# Varying a minibinder against ribosomal protein L31e

The target is ribosomal protein L31e from Blastocystis.

Target sequence: MENQRKELTPITREYTIRLSKFSHKVCYKRRAPRCMAMIRKFAQTAMCTEDVRIDPTVNKYVWSKGIHAVPARIRVRMQRLAEDVEGESKHFYTVVEVLNVPHFHGLKTIVSNQ

Starting binder: GKSKAEIKREIRIKAFRYLLFLAMLNEEVFEEKKKDVIVVMRKKGFSEKEIKDFLEEVEEAKEKVEREEEEENQ

This is the structural model for those sequences.
Amino acid sequence: MENQRKELTPITREYTIRLSKFSHKVCYKRRAPRCMAMIRKFAQTAMCTEDVRIDPTVNKYVWSKGIHAVPARIRVRMQRLAEDVEGESKHFYTVVEVLNVPHFHGLKTIVSNQ
Amino acid sequence: GKSKAEIKREIRIKAFRYLLFLAMLNEEVFEEKKKDVIVVMRKKGFSEKEIKDFLEEVEEAKEKVEREEEEENQ
């Protein structure tokens, strides 16, 4: 479904994502892959881009507790960037990276314009 | 059978529900997207009662997910 589209701009946001909501009804071996898929879908929704490029550190973090568990939360930086496509309008994509934080309590969405 | 209009409305409701399910991953995004969905539903001709019923369903689903998460963490 397309909302009436406005022209996208580059932006950077930091989100805390609750991974535990993904895991409570999924068998252990499927939890980490499911979380990776949901992180991608969340980024597409939040940043309004279909093209989402996830840094390998996100996958490493999600798998960090082995195949039997996923971390309860992850803090990510999502950067929406433009790249020129020859003969077409700008293509926007989102890069997702892990932020290492000492704790998640009190962290809010942070927005920065680039 | 259902009319084409009824099928369209069902598809829209499913899309709204899925979007809000993804937004549940972050409470701030959930609240923002919930407001956006309400605006879109009004533009698409949903009545205030239909919108209210939909939001109640979504909030119940959110509470269910949170209760089940608490049970697993115990």

None of these binders was made or tested, so every structure and binding effect is a computed prediction.

## Round 1: F21M

Binder Phe21 sits in helix 1, with no assignable contacts because the starting design lacks a reliable pose. Would F21M make the predicted complex more or less stable?

About equally stable. The pose remains uncertain, and the starting sequence stays as the working design.

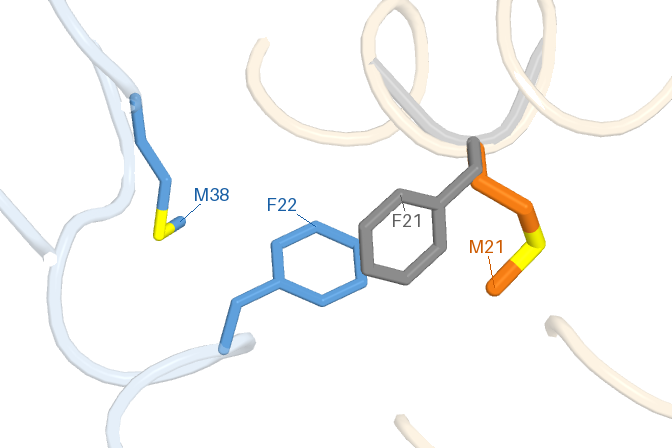
F21M near target Phe22 and Met38, with the old side chain gray, the new one orange and target residues blue. Throughout, dashed lines are the polar contacts of just the one model drawn; the text counts only contacts that most of the models share.

## Round 2: L25Y/N26S

Binder Leu25 ends helix 1 and Asn26 follows in a loop, both without dependable contacts. Does L25Y/N26S weaken or strengthen predicted binding?

It weakens it, and both swaps are dropped. Neither design is placed firmly enough to show why.

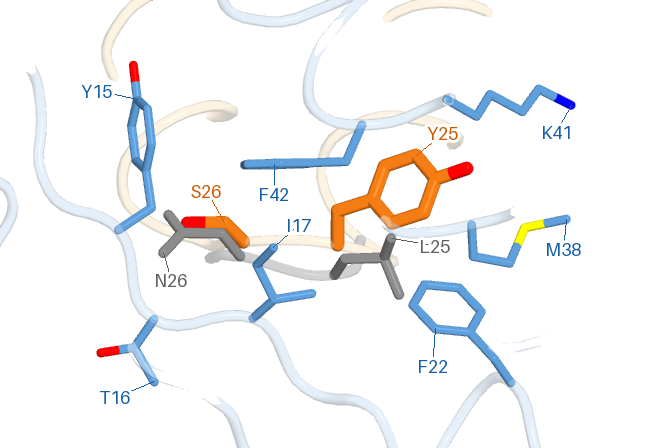
L25Y/N26S near target Tyr15, Thr16, Phe22 and Phe42.

## Round 3: L25A

Binder Leu25, its partners still unknown, now changes alone. Does L25A improve predicted binding?

Yes, greatly, and the swap enters the working design. A clear pose appears, with Ala25 against target Phe22 and Phe42 and its backbone hydrogen-bonded to that of target Arg18. A small methyl group probably lets the two main chains approach where leucine held them apart.

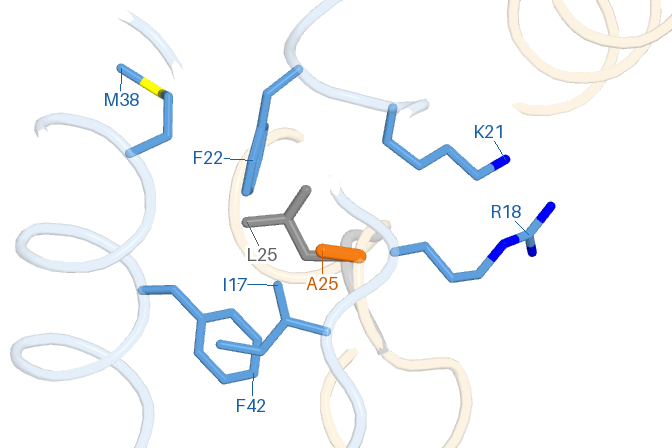
L25A among target Arg18, Phe22, Met38 and Phe42.

## Round 4: A25E/V65Y

Binder Ala25 meets target Arg18, Phe22 and Phe42, while Val65 in helix 3 rests on target His24. Would A25E/V65Y make the modelled complex more or less stable?

Far less stable. The binder loses its defined pose. Glutamate plausibly puts bulk and charge into a tight aromatic site, though the tyrosine may share the blame.

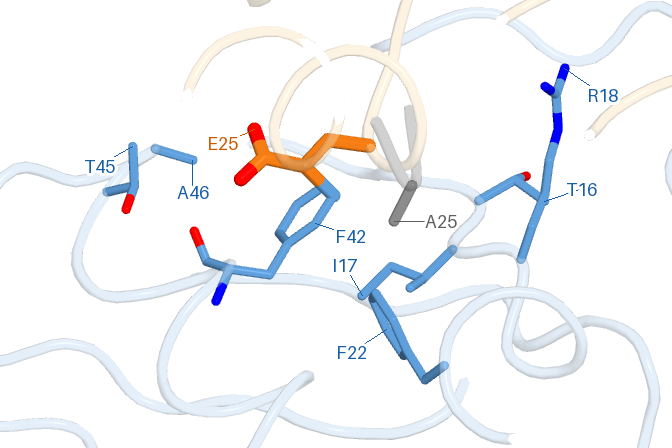
A25E near target Arg18, Phe22 and Phe42.

## Round 5: V65M

Binder Val65 leans on target His24. Does V65M weaken or strengthen predicted binding?

Neither; it holds steady, and valine stays. Met65 only grazes target Lys21. Binder Glu68 and Glu72 gain hydrogen bonds to target His24, while Glu68 leaves target Lys25, so gains and losses may cancel.

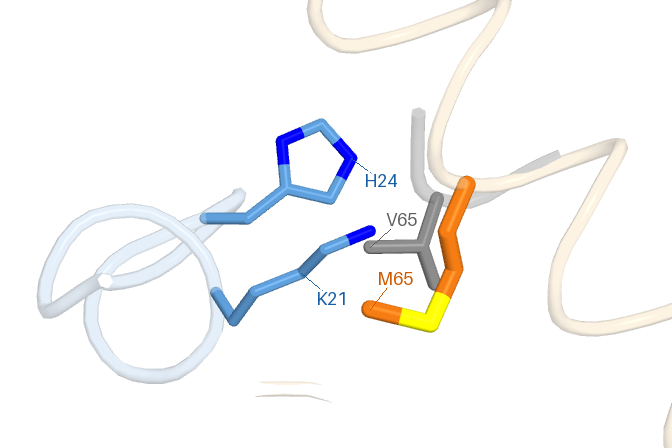
V65M beside target Lys21 and His24.

## Round 6: N26L/E69Y

Binder Asn26 hydrogen-bonds to the target's Thr16 backbone and touches its Phe42. Glu69, in binder helix 3, forms salt bridges with target Arg18 and Lys21 and a hydrogen bond to target Ser20. Does N26L/E69Y improve predicted binding?

No, it makes it much worse. No trustworthy pose remains. Both swaps remove polar interactions, so either could be responsible.

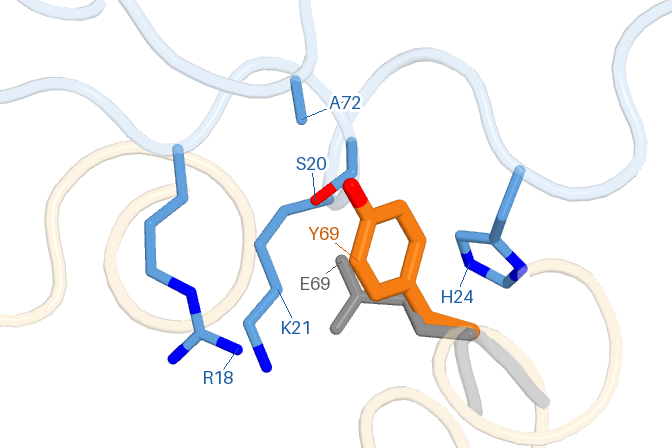
E69Y laid onto the earlier design's pose, near target Arg18, Ser20 and Lys21.

## Round 7: R12E/E69F

Binder Arg12, in helix 1, has no lasting target contact, whereas Glu69 pairs with target Arg18 and Lys21. Would R12E/E69F make the computed complex more or less stable?

Less stable. Glu12 also finds no partner, and Phe69 lies against target Ser20 and His24. Losing the Glu69 salt bridges is the likelier cause, even though binder Glu66 picks up target Arg18.

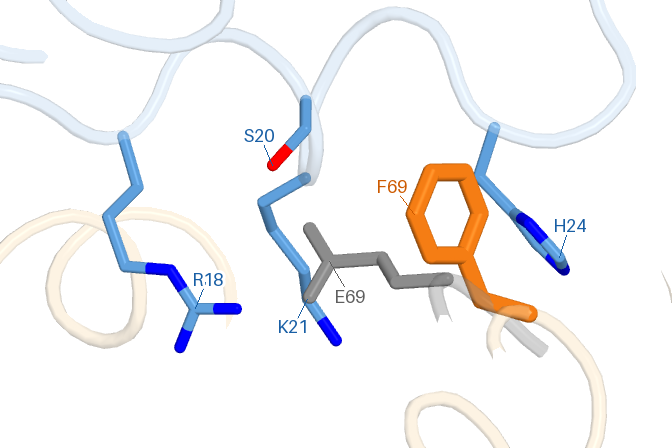
E69F near target Arg18, Ser20, Lys21 and His24.

## Round 8: N26I

Binder Asn26 links the loop to the target's Thr16 backbone and rests on its Phe42. Does N26I weaken or strengthen predicted binding?

It weakens it sharply. The pose becomes uncertain after this one swap. Isoleucine's side chain cannot hydrogen-bond, and its branched shape may also fit the loop poorly.

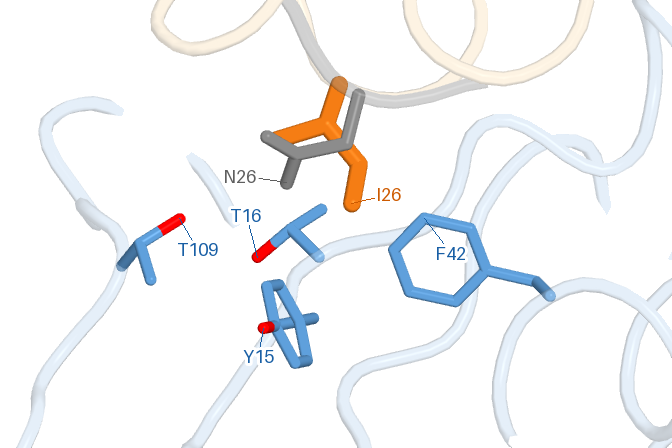
N26I near target Tyr15, Thr16, Phe42 and Thr109.

## Round 9: Y18M/K44R

Binder Tyr18, in helix 1, lies against target Lys41, while Lys44 in binder helix 2 has no regular target partner. Does Y18M/K44R improve predicted binding?

No, it makes it worse. Neither new residue holds a target contact, and binder Phe21 leaves target Phe22 as helix 3 contacts rearrange. The tyrosine ring may help seat helix 1, but its effect is not isolated.

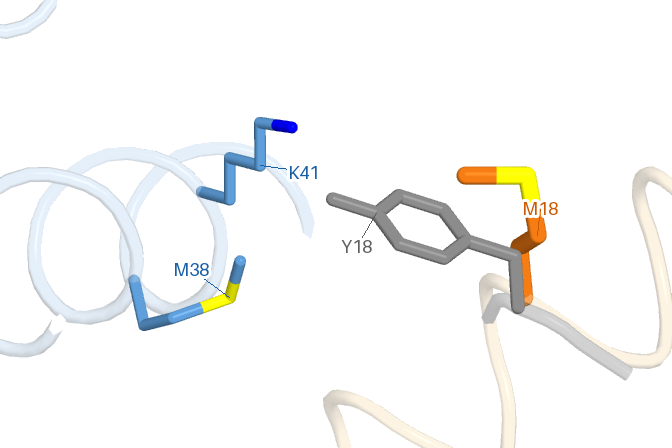
Y18M beside target Met38 and Lys41.

## Round 10: L22S/E66D

Binder Leu22, in helix 1, touches target Lys41, and Glu66 in helix 3 forms a salt bridge with target Lys21. Would L22S/E66D make the predicted complex more or less stable?

More stable, and both swaps join Ala25 in the working design. Ser22 keeps the Lys41 contact and adds a hydrogen bond to target Thr45, Asp66 retains the salt bridge, and binder Tyr18 reaches target Met38. The gain could come from the new bond, the shorter and less flexible acid, or both.

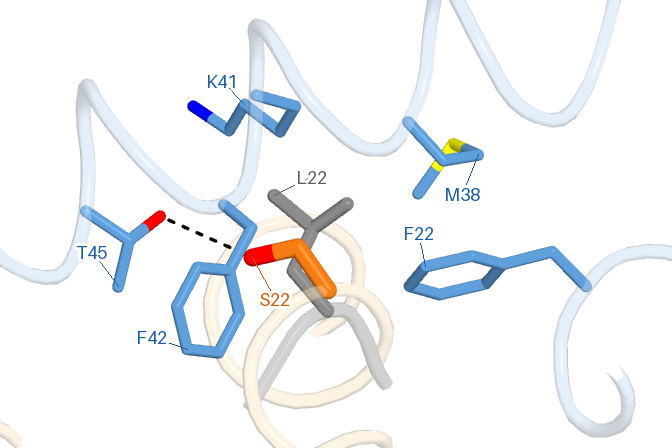
L22S near target Met38, Lys41, Phe42 and Thr45.

## Round 11: E69F/E72A

In helix 3, binder Glu69 engages target Arg18, Ser20 and Lys21, while binder Glu72 touches target His24 and pairs with target Arg31. Does E69F/E72A weaken or strengthen predicted binding?

It weakens it greatly. The binder can no longer be placed reliably. Removing both acids probably leaves this positive patch without enough opposing charge.

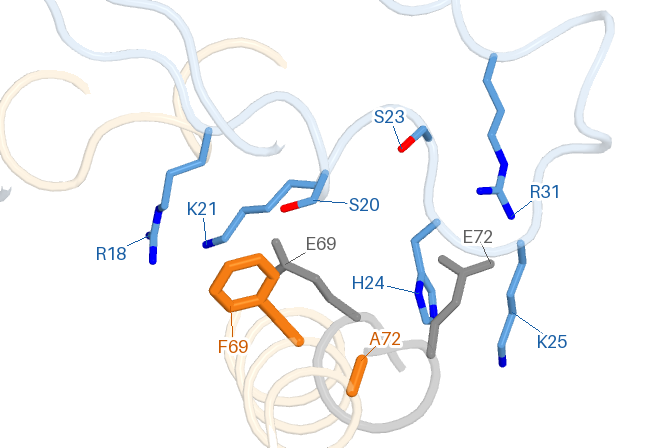
E69F/E72A near target Arg18, Lys21, His24 and Arg31.

## Round 12: D66K

Binder Asp66 forms a salt bridge with target Lys21. Does D66K improve predicted binding?

No, it makes it far worse. Lys66 hardly reaches that lysine, and binder Val65 and Glu68 lose their packing against target His24 and Lys25, respectively. Replacing attraction with repulsion likely loosens this stretch of helix 3.

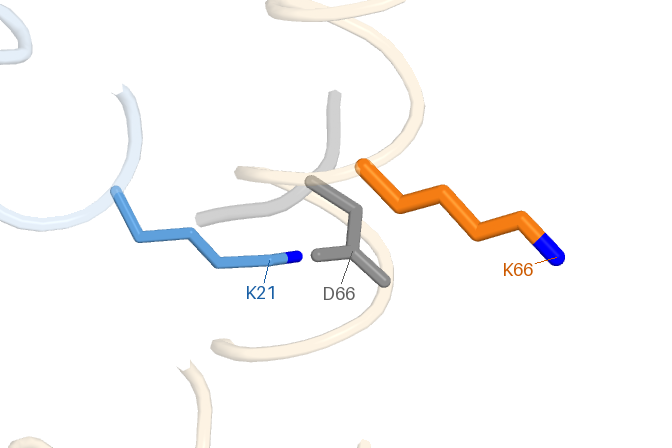
D66K beside target Lys21.

## Round 13: K33T/D66L

Binder Lys33, in helix 2, touches target Thr45 and hydrogen-bonds to its backbone, while Asp66 pairs with target Lys21. Would K33T/D66L make the modelled complex more or less stable?

Much less stable. No clear pose survives. Threonine is probably too short to reach that backbone and leucine cannot form a salt bridge, but their costs cannot be separated.

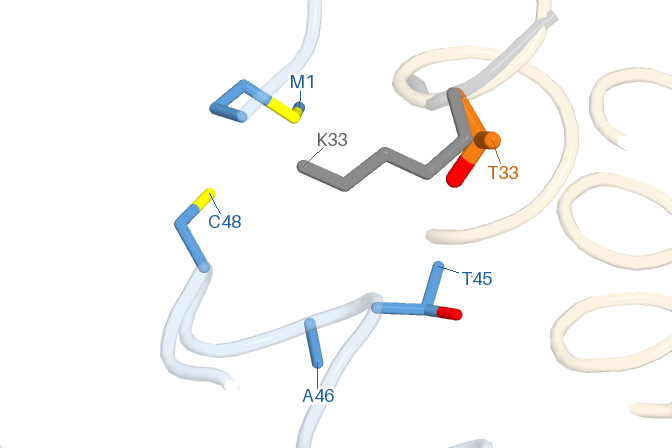
K33T laid onto the earlier design's pose, near target Met1, Thr45 and Cys48.

## Round 14: M24W

Binder Met24, in helix 1, just brushes target Lys21. Does M24W weaken or strengthen predicted binding?

It weakens it severely, so methionine stays. Trp24 makes equally scant contact, binder Val65 and Glu69 stop packing against target Lys21, and Glu69 loses its hydrogen bond to target Ser20. In this sequence, the large ring seems to disturb helix 3 without offering anything in return.

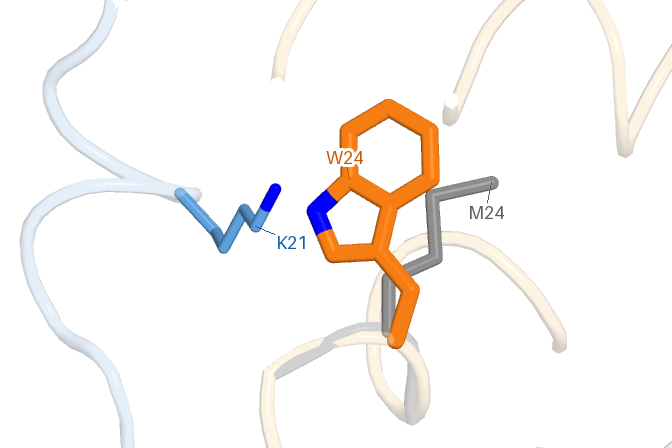
M24W beside target Lys21.

## Round 15: F16V/D66R

Binder Phe16, in helix 1, skims target Glu2, and Asp66 pairs with target Lys21. Does F16V/D66R improve predicted binding?

No, it makes it worse. Neither new residue keeps a target contact, and the pose shifts, moving binder Tyr18 from target Met38 and Lys41 to Thr45. As in round 12, a positive charge facing target Lys21 is suspect, although Val16 may contribute.

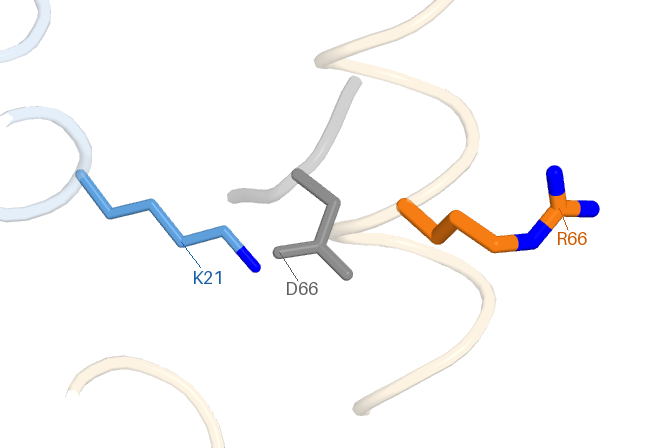
D66R beside target Lys21.

## Round 16: V65Q/E69W

Binder Val65 rests on target Lys21 and His24, and Glu69 bonds with target Arg18, Ser20 and Lys21. Would V65Q/E69W make the computed complex more or less stable?

Less stable. Gln65 hydrogen-bonds to the target's Lys21 backbone, and Trp69 to its Ser20. These bonds apparently cannot replace the lost salt bridges, which include that between binder Glu72 and target Arg31.

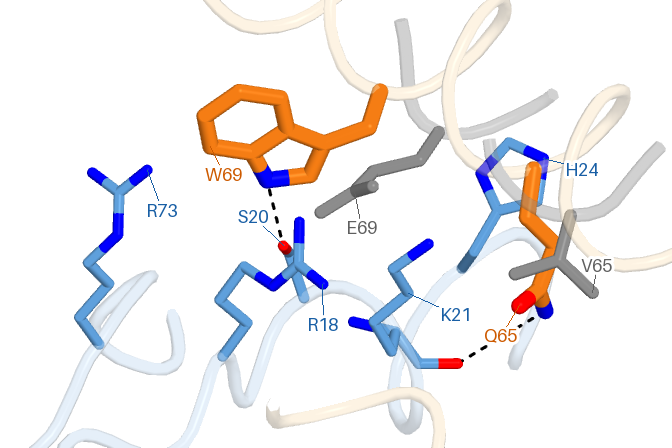
V65Q/E69W near target Arg18, Ser20, Lys21 and His24.

## Round 17: A23G/E69V

Binder Ala23, in helix 1, lightly touches target Phe42 and Thr45, while Glu69 bridges target Arg18 and Lys21. Does A23G/E69V weaken or strengthen predicted binding?

It weakens it greatly. In a shifted pose, the Gly23 backbone hydrogen-bonds to target Arg18, and Val69 meets target Lys21 and His24. Glycine tends to destabilize helices and valine removes a charge, so both may hurt.

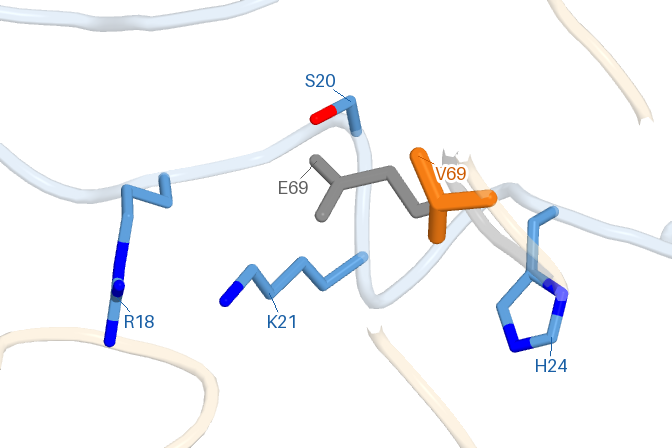
E69V near target Arg18, Ser20, Lys21 and His24.

## Round 18: S22L/E69H

Binder Ser22 touches target Lys41 and hydrogen-bonds to target Thr45, while Glu69 engages target Arg18, Ser20 and Lys21. Does S22L/E69H improve predicted binding?

No, it makes it much worse. Leu22 settles against target Met38 and Lys41, but His69 only skims the glutamate's former partners. Since Leu22 allowed a clear pose in round 3, the mostly neutral histidine is the likelier cause.

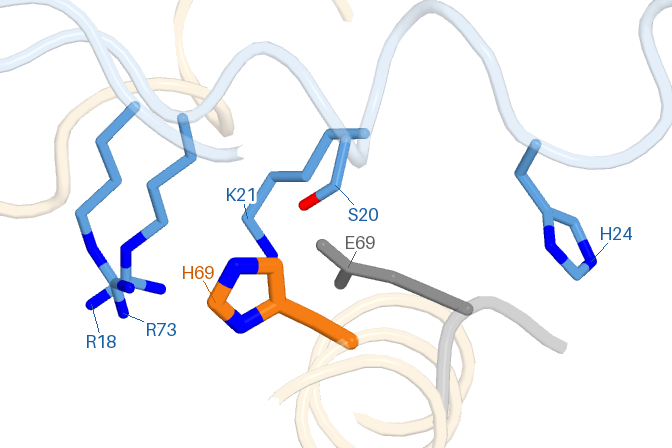
E69H near target Arg18, Ser20, Lys21 and Arg73.

## Round 19: S22I/M24W

Binder Ser22 contacts target Lys41 and Thr45, and binder Met24 grazes target Lys21. Would S22I/M24W make the predicted complex more or less stable?

More stable, and both swaps are kept. Ile22 nestles among target Met38, Lys41 and Phe42, while Trp24 lies against target Lys21. Target Arg18 trades its salt bridge with binder Glu69 for one with binder Glu27, and hydrogen-bonds to the binder backbone at Trp24 and Ala25.

M24W alone was strongly unfavorable in round 14, so isoleucine may seat helix 1 in a way that accommodates the ring. S22I is never tried alone, however, so each swap's share is unknown.

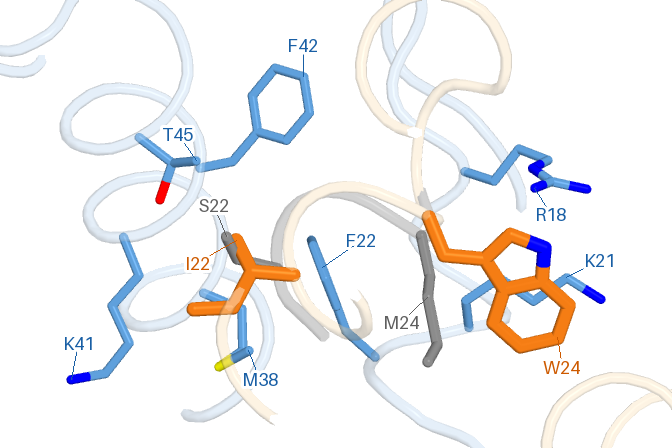
S22I/M24W among target Arg18, Lys21, Met38, Lys41 and Phe42.

## What this target wants from a binder

The best design overall comes from round 19 and carries L22I/M24W/L25A/E66D relative to the start. It is predicted to bind far better than the starting binder, with a confidently modelled interface.

Final binder: GKSKAEIKREIRIKAFRYLLFIAWANEEVFEEKKKDVIVVMRKKGFSEKEIKDFLEEVEEAKEKVDREEEEENQ

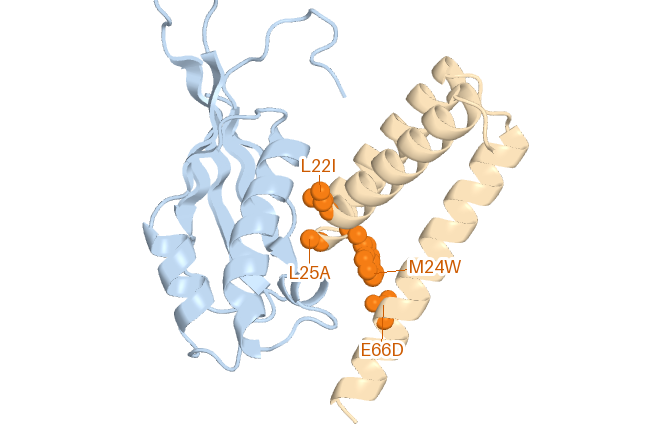
The whole final complex, with the target pale blue, the binder pale orange and side chains that differ from the start as orange spheres.

The predictions favor a close fit at the end of binder helix 1. Position 25 does best with a small side chain, alanine, against target Phe22 and Phe42, with its backbone bonded to target Arg18. Binder position 26 favors asparagine, which bonds to the target's Thr16 backbone. Single swaps support both choices.

Nearby, the favored design covers target Phe22, Met38, Lys41 and Phe42 with the aromatic and aliphatic side chains of binder Tyr18, Phe21 and Ile22. Serine is also accommodated at position 22, but Trp24 appears in an improved design only alongside Ile22. The long binder Lys33 reaches the target's Thr45 backbone and seems worth keeping, though it is never changed alone.

On helix 3, the predictions favor acids facing the target's positive patch around Lys21: aspartate or glutamate at binder position 66, and glutamate at 69. Every variant that replaces Glu69 fares worse, although each carries another swap. The changes to avoid, by these predictions, are bulk or charge at position 25, a hydrophobic residue at 26, a positive charge at 66 and loss of the acid at 69.